# Fitting a Helical Minibinder to a DNA Primase/Polymerase Domain

A surface that mixes aromatic rings, acidic side chains and exposed backbone poses a double problem: a binder must cover the nonpolar parts without depriving the polar groups of hydrogen-bond partners. Such a site, built largely from loops and strands, lies on the target considered here, a DNA primase/polymerase bifunctional N-terminal domain-containing protein.

Target sequence: MWGNIGPRVAQLSPLERVRLRRVAVRYALHGWEVTPGAFLARSRFVCGRAGCPTVGCHPALVDWEHSASSDPARVATWWRTRPHGVLLPTGRAFDVLEVSAHLGRDVLLAVQNHPAGPGVRGPVLSTPTGRWMFLVRPGDPLRPELEHCFHVVRHGPGSWIPAPPTRLPEGAVRWVVAPEQARWQLPDSYLLQNSLIAELRANGVPLAAELVPGHLPLPRQGC

Starting minibinder, 65 residues: GEAAAYRYLRENKPALTDIPRIEELQEEVKRSKDLTEEERELLLRMLAAKLYLAQWRQGEGPRFR

Predicted starting complex, target first:
């Protein structure tokens, strides 16, 4: 069991491991904390922990929240032998607002056209599972209008995201707006949340501030 | 109505990061006779989103498709 995965994966992915390390180090150089993820061996994630119950993409280290680092030298050591996924803890350098790809496209276009918008576009990634993730300045909770909205998920302290060039079984995680295109700048979370609220309302989604006693909106479309 | 749904989530806010507690709340909502079907559906979708995030934070990763 062990032998079939370890040596073959290390041998089969030397260029991928080097690329993953280079990109992970680049994130660290810009002050983003990094933690190694379980690596994808064919279609299964492998973390090396005995009895690990986790099937999907996840942090490889038990103490990942504590051991995550923005020190490029420490980060590089994690890719010495295995092509770990590149995971970024949230809540310190940035928070993430996760939405469907459809809503994400609408919001990104709206941000470009709003004179009172966040001022800059931050990095945006897409997962192969149809999700877009907007990196924003950390610390702000979801606004009351969004707190109970299932269309928006906030990743703050205690959470993480997969970052390019990490691969999932469904495909690669990709930048829609690369950090370089955003000049490594992060928009204000509340201003981006304003754009999310406006776009949801424009699509006919009633939000918490619109609710009156005895009336709750029901979404008509899948997320 | 909606006040009851918001009150339910507010009163259970500390549990909304604990997977077993979220799952218990889901079962309570499914069985509740004090909710309209619209309120039940909304609460279950809201709790599903909370479960998604809680599973994510515990290293479960994306489980919804």
């Amino acid at each position: 069991m062990w032998g079939n995965i370890g040596p073959r994966v290390a041998q089969l992915s030397p260029l991928e491991r080097v690329r993953l390390r280079r990109v992970a180090v680049r994130y660290a150089l810009h002050g983003w904390e990094v933690t190694p993820g379980a690596f994808l061996a064919r279609s299964r994630f492998v973390c090396g922990r005995a009895g690990c119950p986790t099937v999907g993409c996840h942090p490889a280290l038990v103490d990942w929240e504590h051991s995550a680092s923005s020190d490029p030298a420490r980060v590089a050591t994690w890719w010495r032998t295995r092509p770990h996924g590149v995971l970024l803890p949230t809540g310190r350098a940035f928070d993430v607002l996760e939405v469907s790809a459809h809503l994400g496209r609408d919001v990104l276009l709206a941000v470009q056209n709003h004179p009172a918008g966040p001022g800059v576009r931050g990095p945006v990634l897409s997962t192969p599972t149809g999700r877009w993730m907007f990196l924003v300045r950390p610390g702000d909770p979801l606004r009351p209008e969004l707190e109970h909205c299932f269309h928006v998920v906030r990743h703050g302290p205690g959470s993480w995201i997969p970052a390019p060039p990490t691969r999932l079984p469904e495909g690669a995680v990709r930048w829609v707006v690369a950090p370089e295109q955003a000049r490594w700048q992060l928009p204000d979370s509340y201003l981006l949340q304003n754009s999310l609220i406006a776009e949801l309302r424009a699509n006919g989604v009633p939000l918490a501030a619109e609710l009156v006693p005895g009336h709750l909106p029901l979404p008509r479309q899948g997320c | 109505g909606e006040a009851a749904a918001y009150r339910y989530l507010r009163e259970n806010k500390p549990a909304l990061t604990d997977i077993p507690r979220i799952e218990e709340l889901q079962e309570e909502v499914k069985r509740s006779k004090d909710l309209t079907e619209e309120e039940r559906e909304l609460l279950l979708r809201m709790l599903a989103a909370k479960l998604y995030l809680a599973q994510w934070r515990q290293g479960e990763g994306p489980r919804f498709r």

In the starting complex, helix 1 of the binder lies against target Glu147, His148, Ala208 and Leu211. Helix 3 runs past target Phe150 and Val153 to Trp160, and the C-terminal loop reaches target Cys57 and Glu170.

All structures and outcomes here come from computed models of the complex, and none is measured. Each trial makes one mutation in the reference, the best design so far, which is initially the starting design.

## Trial 1: p.Trp56Lys

Binder Trp56, in helix 3, rests against target Met133, His155, Trp160 and Pro162, and forms backbone hydrogen bonds with Trp160. Its replacement by lysine is predicted to be beneficial, and the variant becomes the reference.

Lys56 gives up Met133 and Pro162 but keeps the other contacts, including the hydrogen bonds. The binder shifts, bringing its Tyr52 against target His155. The long, flexible lysine may cover enough of the target's rings while letting the helix settle more favorably.

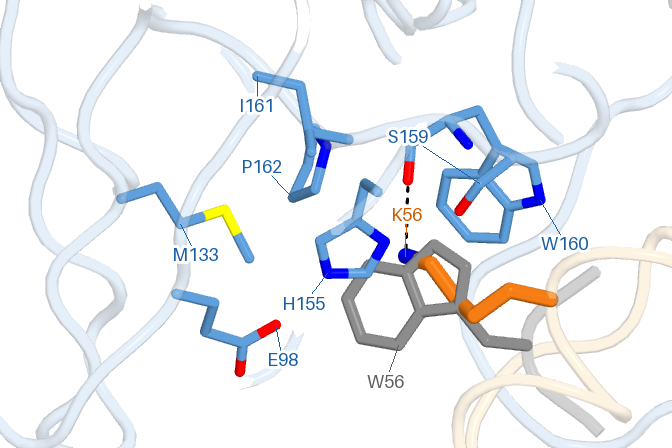
The p.Trp56Lys site, with the old side chain in gray, the new one in orange, and target residues including Met133, His155 and Trp160 in blue. Throughout, dashed lines are the polar contacts of just the one model drawn; the discussion ignores those that don't recur across predictions.

## Trial 2: p.Tyr6Leu

In helix 1, binder Tyr6 contacts target His148 and Ala208. With leucine here, the design is expected to be a weaker binder, so tyrosine stays.

Leu6 reaches only His148, and the binder moves. Its Met46 gains contact with target His148, but its Glu2 leaves target Pro206, and its Leu42 and Ala49 leave target Phe150. The tyrosine apparently helps to position both helices.

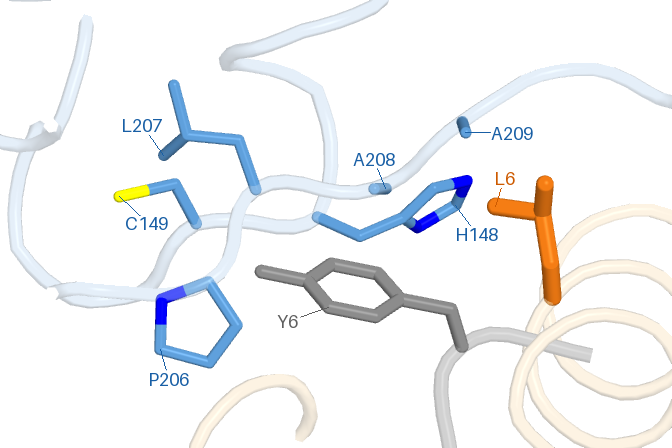
The p.Tyr6Leu mutation beside target His148, Pro206 and Ala208.

## Trial 3: p.Lys56Gln

Glutamine replaces binder Lys56, which lies along target His155 and Trp160. The variant is far inferior by the score and is set aside.

No reliable bound arrangement emerges, so the cause can only be inferred. Glutamine offers the same backbone groups, but its shorter hydrocarbon segment may cover the rings less well than either lysine or tryptophan.

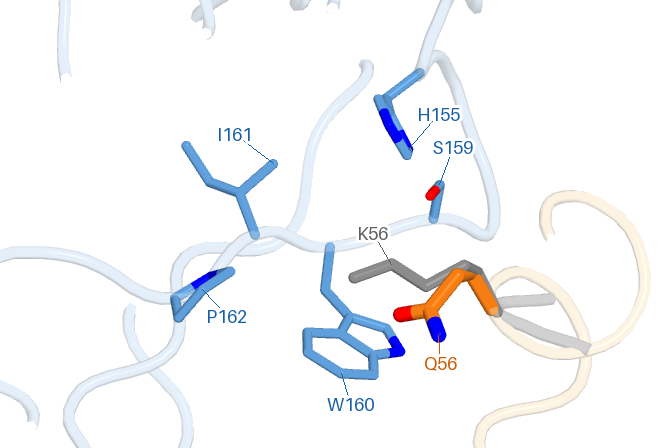
The p.Lys56Gln variant overlaid on the reference pose, near target His155 and Trp160.

## Trial 4: p.Tyr6Lys

This mutation puts a flexible, charged chain where binder Tyr6 meets target His148 and Ala208. It is predicted to be strongly deleterious, and the reference is unchanged.

The model cannot place the binder with confidence. Lysine probably lacks the broad face needed to span these residues, and partly burying its charge would add a cost.

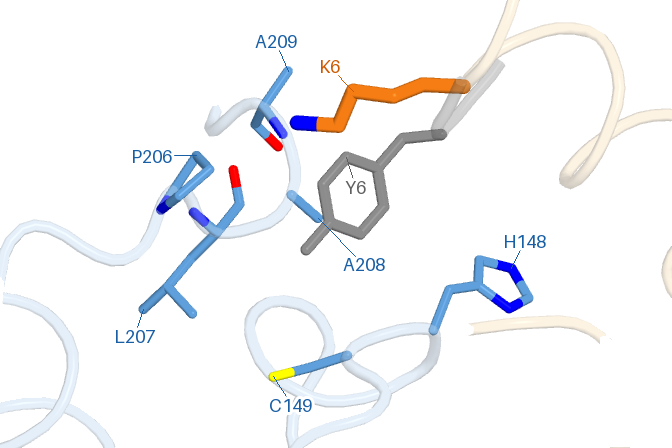
The p.Tyr6Lys variant superimposed on the reference pose, with target His148, Leu207 and Ala208.

## Trial 5: p.Arg10Gly

Binder Arg10, in helix 1, only grazes target His148. Removing its side chain is predicted to be neutral, and the reference retains arginine.

Gly10 is equally marginal to the interface. The arginine seems to contribute little there, and glycine's usual tendency to destabilize helices does not register in this comparison.

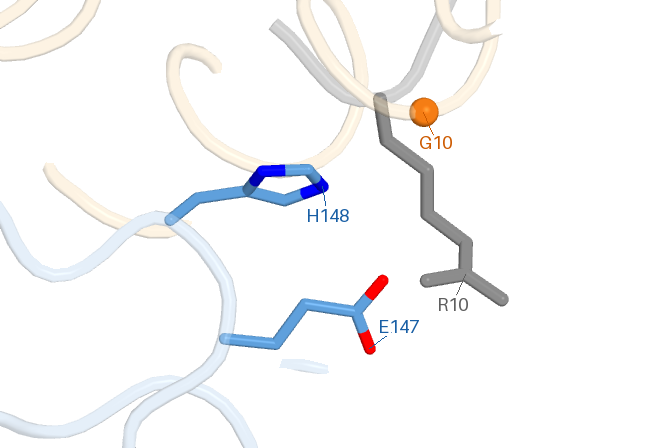
The p.Arg10Gly mutation near target Glu147 and His148.

## Trial 6: p.Lys50Arg

From helix 3, binder Lys50 hydrogen-bonds to the backbone of target Glu147 and to target His148, against which it also packs. The arginine variant is expected to be a much weaker binder and is not kept.

Its position on the target is uncertain. Since the charge is conserved, geometry is the likely cause: a wide, planar guanidinium group may not fit where a compact ammonium group serves both partners.

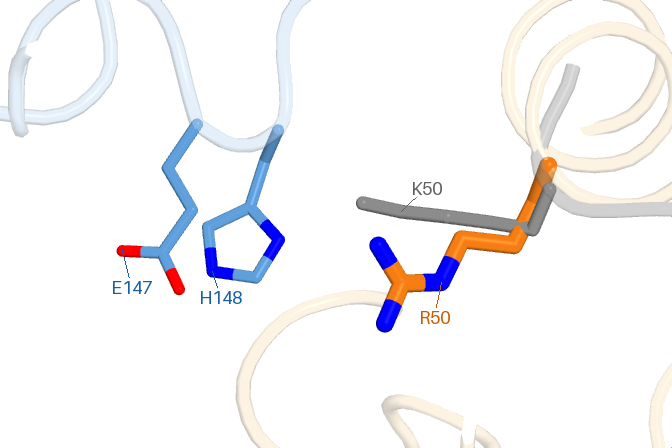
The p.Lys50Arg mutation with target Glu147 and His148.

## Trial 7: p.Arg45Tyr

Binder Arg45, also in helix 3, lies against target Phe150. Tyrosine in its place is far inferior by the score, so arginine remains.

The prediction yields no dependable complex to explain this. Pairing two rings is chemically plausible, but this position may need a flexible or positively charged chain beside the phenylalanine.

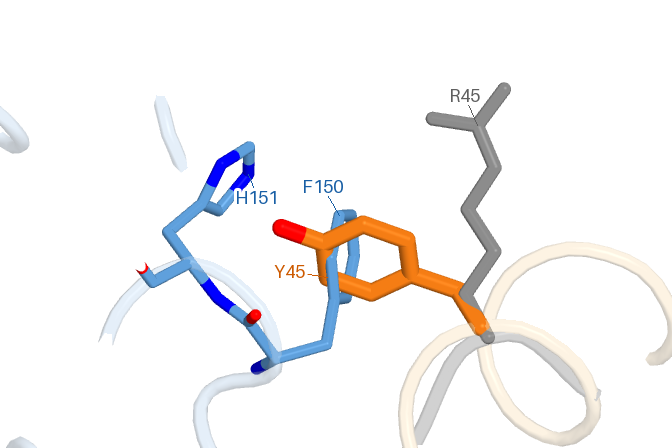
The p.Arg45Tyr variant laid over the reference pose, beside target Phe150 and His151.

## Trial 8: p.Lys56Ser

Serine shortens the side chain with which binder Lys56 contacts target His155 and Trp160. The mutation is predicted to be highly deleterious, and Lys56 is retained.

As with glutamine, the binding mode is unresolved. Lysine and tryptophan both offer an extended nonpolar surface, which suggests that this position needs side-chain packing as well as backbone hydrogen bonds.

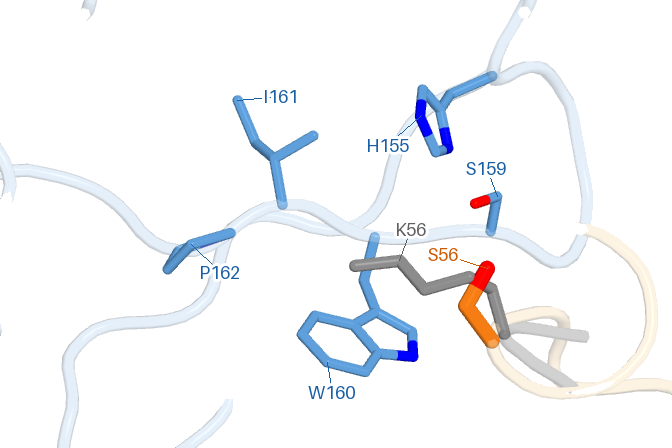
The p.Lys56Ser variant placed on the reference pose, with target His155, Trp160 and Pro162.

## Trial 9: p.Leu42Arg

Binder Leu42 makes a hydrophobic contact from helix 3 to target Phe150. With arginine substituted, the design is expected to be a far weaker binder, and the reference stands.

No well-defined complex is obtained. Although Phe150 accepts an arginine at binder position 45, one helical turn away, position 42 may require a compact, uncharged group.

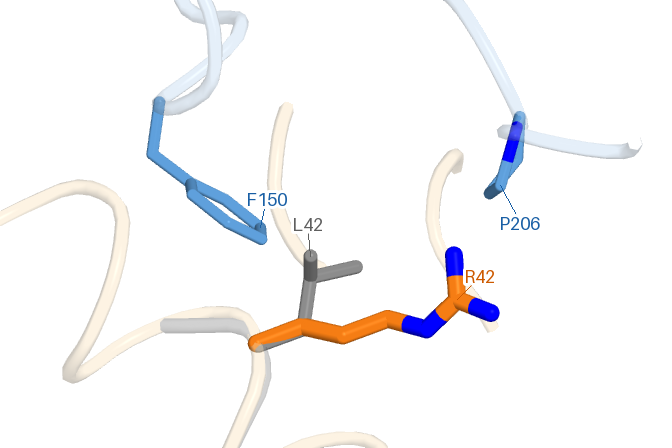
The p.Leu42Arg variant overlaid on the reference pose, near target Phe150 and Pro206.

## Trial 10: p.Glu2Ala

Near the start of helix 1, binder Glu2 touches target Pro206. The alanine variant is superior by the score and becomes the reference, carrying Lys56 with it.

Ala2 preserves the proline contact. A methyl group probably suits this nonpolar ring better than a carboxylate, which is costly to withdraw from water.

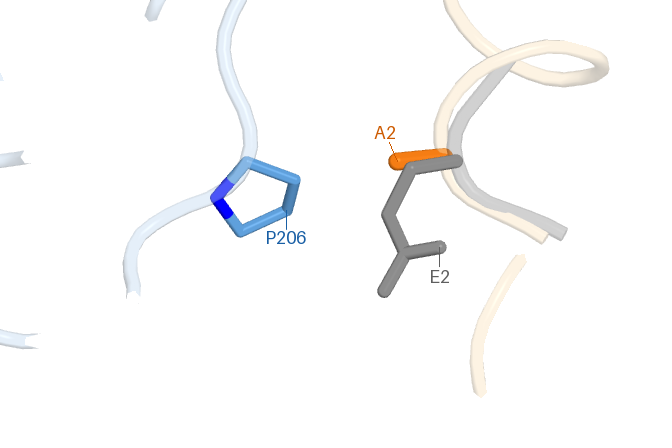
The p.Glu2Ala mutation next to target Pro206.

## Trial 11: p.Tyr6His

In the new reference, binder Tyr6 contacts target His148, Leu207 and Ala208 and hydrogen-bonds to the backbone of Pro206. Histidine here is predicted to be strongly deleterious and is not adopted.

His6 keeps only the Ala208 contact, and binder Lys50 loses its hydrogen bond to target His148. Aromatic character alone seems insufficient. Tyrosine combines a large ring with a distal hydroxyl, which histidine, leucine and lysine cannot reproduce.

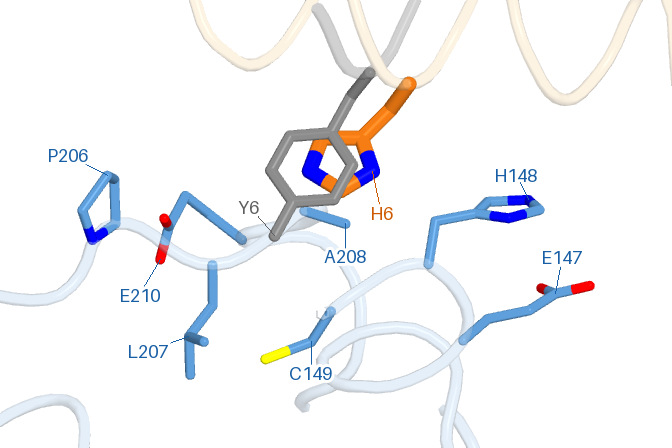
The p.Tyr6His mutation among target His148, Pro206, Leu207 and Ala208.

## Trial 12: p.Ala49Trp

The methyl group of binder Ala49, in helix 3, meets target Phe150. Exchanging alanine for tryptophan gives a design far inferior by the score, so alanine stays.

The variant has no convincing placement on the target. Alanine probably allows the helix to approach Phe150 closely, leaving too little room for an indole ring.

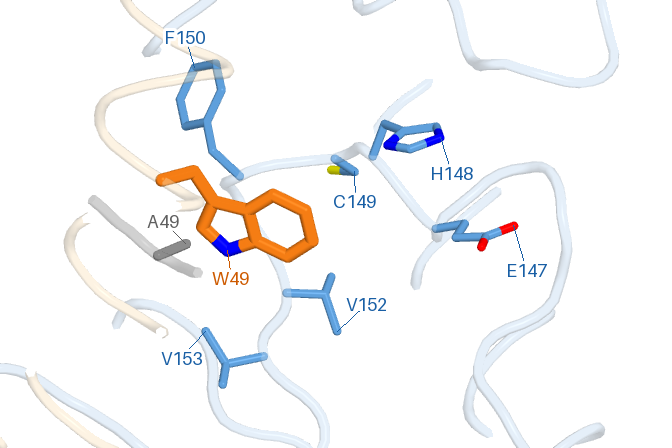
The p.Ala49Trp mutation with target His148, Phe150 and Val153.

## Trial 13: p.Arg57Lys

Binder Arg57, late in helix 3, donates a hydrogen bond to the backbone of target Pro157. Lysine is predicted to be neutral here, and the reference keeps Arg57.

Lys57 instead forms a salt bridge with target Glu65 and lies against target Gly158. The new interactions appear to compensate for the lost one.

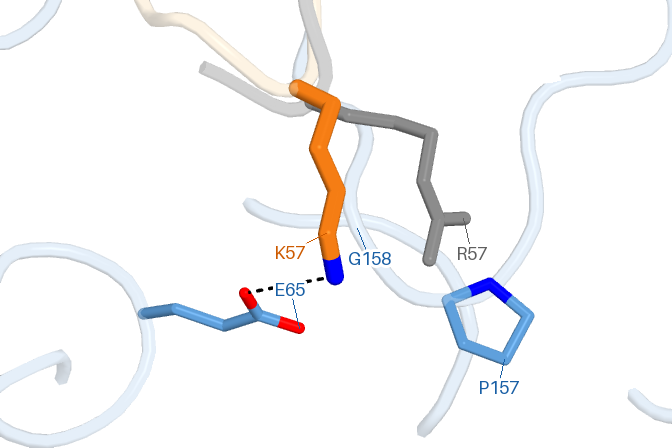
The p.Arg57Lys mutation near target Glu65, Pro157 and Gly158.

## Trial 14: p.Leu9Met

Binder Leu9, in helix 1, leans on target His148. The methionine variant is expected to be a stronger binder, and Met9 joins Ala2 and Lys56 in the reference.

Met9 touches the same histidine, so the contacts alone do not explain the gain. An unbranched chain with a polarizable sulfur may conform better to the imidazole ring.

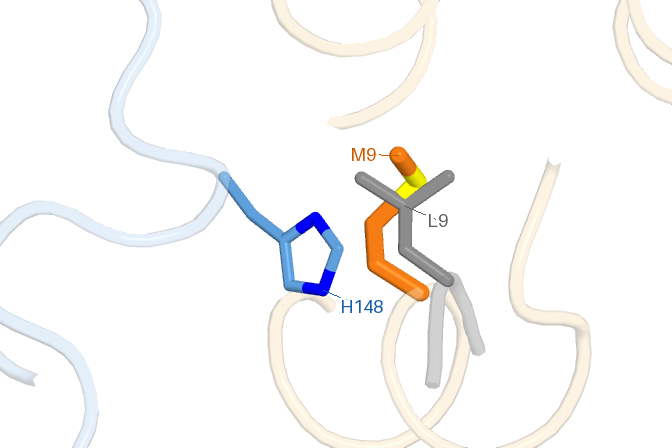
The p.Leu9Met mutation beside target His148.

## Trial 15: p.Arg45Lys

Lysine replaces binder Arg45, preserving the positive charge next to target Phe150. The two designs are about equal by the score, and the reference is unchanged.

Lys45 maintains the contact with the ring. Taken with the tyrosine result, this suggests that either long, flexible cation can serve here.

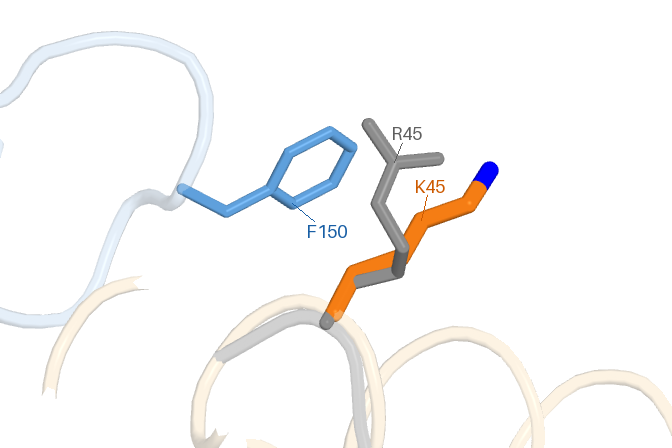
The p.Arg45Lys mutation alongside target Phe150.

## Trial 16: p.Gly61Ala

Binder Gly61, in the C-terminal loop, has no persistent target contact in the reference. Adding a methyl group is predicted to be neutral, so glycine is kept.

Ala61 meets target Gly56, and the binder shifts. This small contact may be worth little, or the rearrangement may offset it.

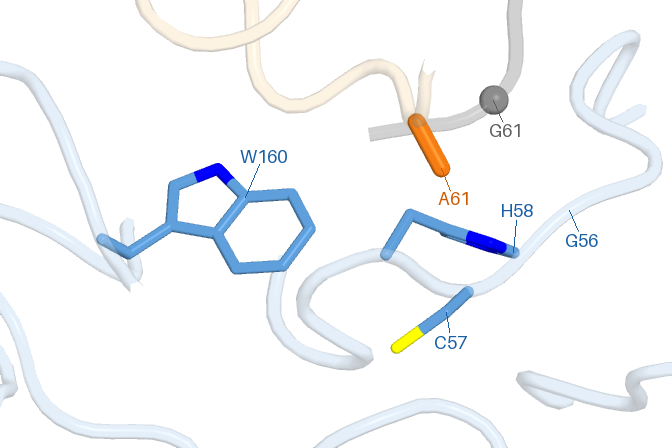
The p.Gly61Ala mutation near target Gly56, Cys57 and His58, with the earlier binder overlaid on the new pose.

## Trial 17: p.Arg63Glu

This mutation reverses the charge of binder Arg63, a loop residue without a stable partner on the target. It is predicted to be beneficial, and the variant becomes the reference.

Glu63 lies near target Glu170, a pairing of like charges that should itself be unfavorable. However, the binder repositions: the backbone of its Gly61 hydrogen-bonds to target Thr54, and its Phe64 settles against target Arg131 and Val153. The benefit is probably indirect, arising from these neighbors.

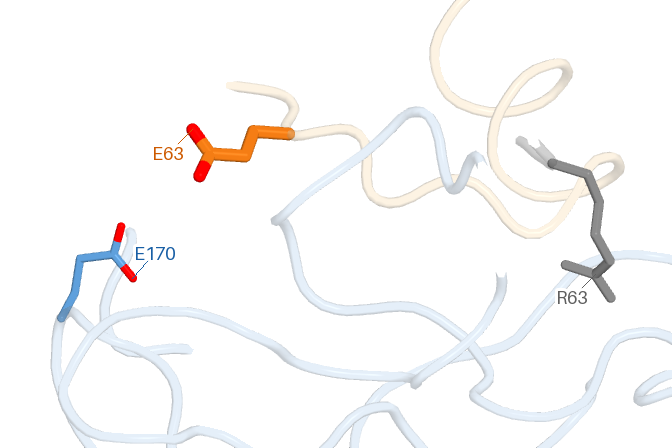
The p.Arg63Glu mutation and target Glu170, with the earlier binder overlaid on the new pose.

## The resulting design

The highest-ranked variant is p.Glu2Ala + p.Leu9Met + p.Trp56Lys + p.Arg63Glu. It is far superior to the starting design by the score, and its interface is predicted with confidence.

Final sequence: GAAAAYRYMRENKPALTDIPRIEELQEEVKRSKDLTEEERELLLRMLAAKLYLAQKRQGEGPEFR

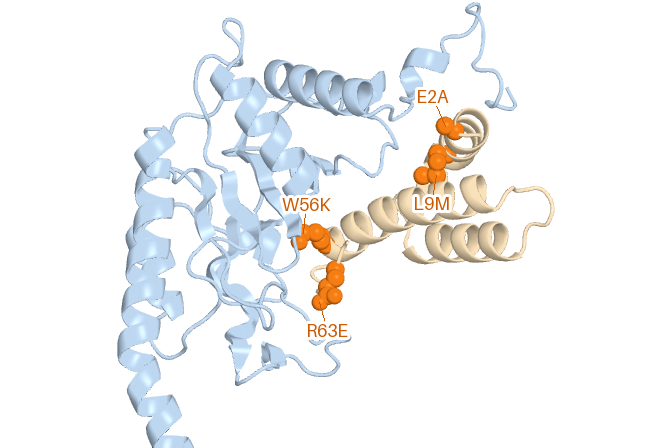
The whole final complex, with the target in pale blue, the binder in pale orange, and side chains that differ from the start as orange spheres.

## What the target asks of a binder

On binder helix 1, the predictions favor tyrosine at position 6, where it spans target His148, Leu207, Ala208 and Leu211 and bonds to the Pro206 backbone. Leucine, lysine and histidine all fall short. Nonpolar neighbors support it: alanine at position 2 against target Pro206, and methionine at position 9 against target His148.

On helix 3, the models favor surrounding target Phe150 with leucine at position 42, arginine or lysine at 45, and a small alanine at 49. Binder position 50 prefers lysine for its hydrogen bonds to target Glu147 and His148. Position 56 calls for an extended side chain along target His155 and Trp160, with lysine ahead of tryptophan. The substitutions to avoid are arginine at 42 or 50, tyrosine at 45, tryptophan at 49, and shorter polar residues at 56. Binder Lys13 and Tyr52 make polar contacts with target Glu147 and Glu98, respectively, but their importance is untested.

Binder positions 10, 57 and 61 each tolerate the one substitution tried. In the C-terminal loop, the predictions favor glutamate over arginine at position 63, apparently for an arrangement that brings the binder's backbone to target Thr54 and its Phe64 onto target Arg131 and Val153.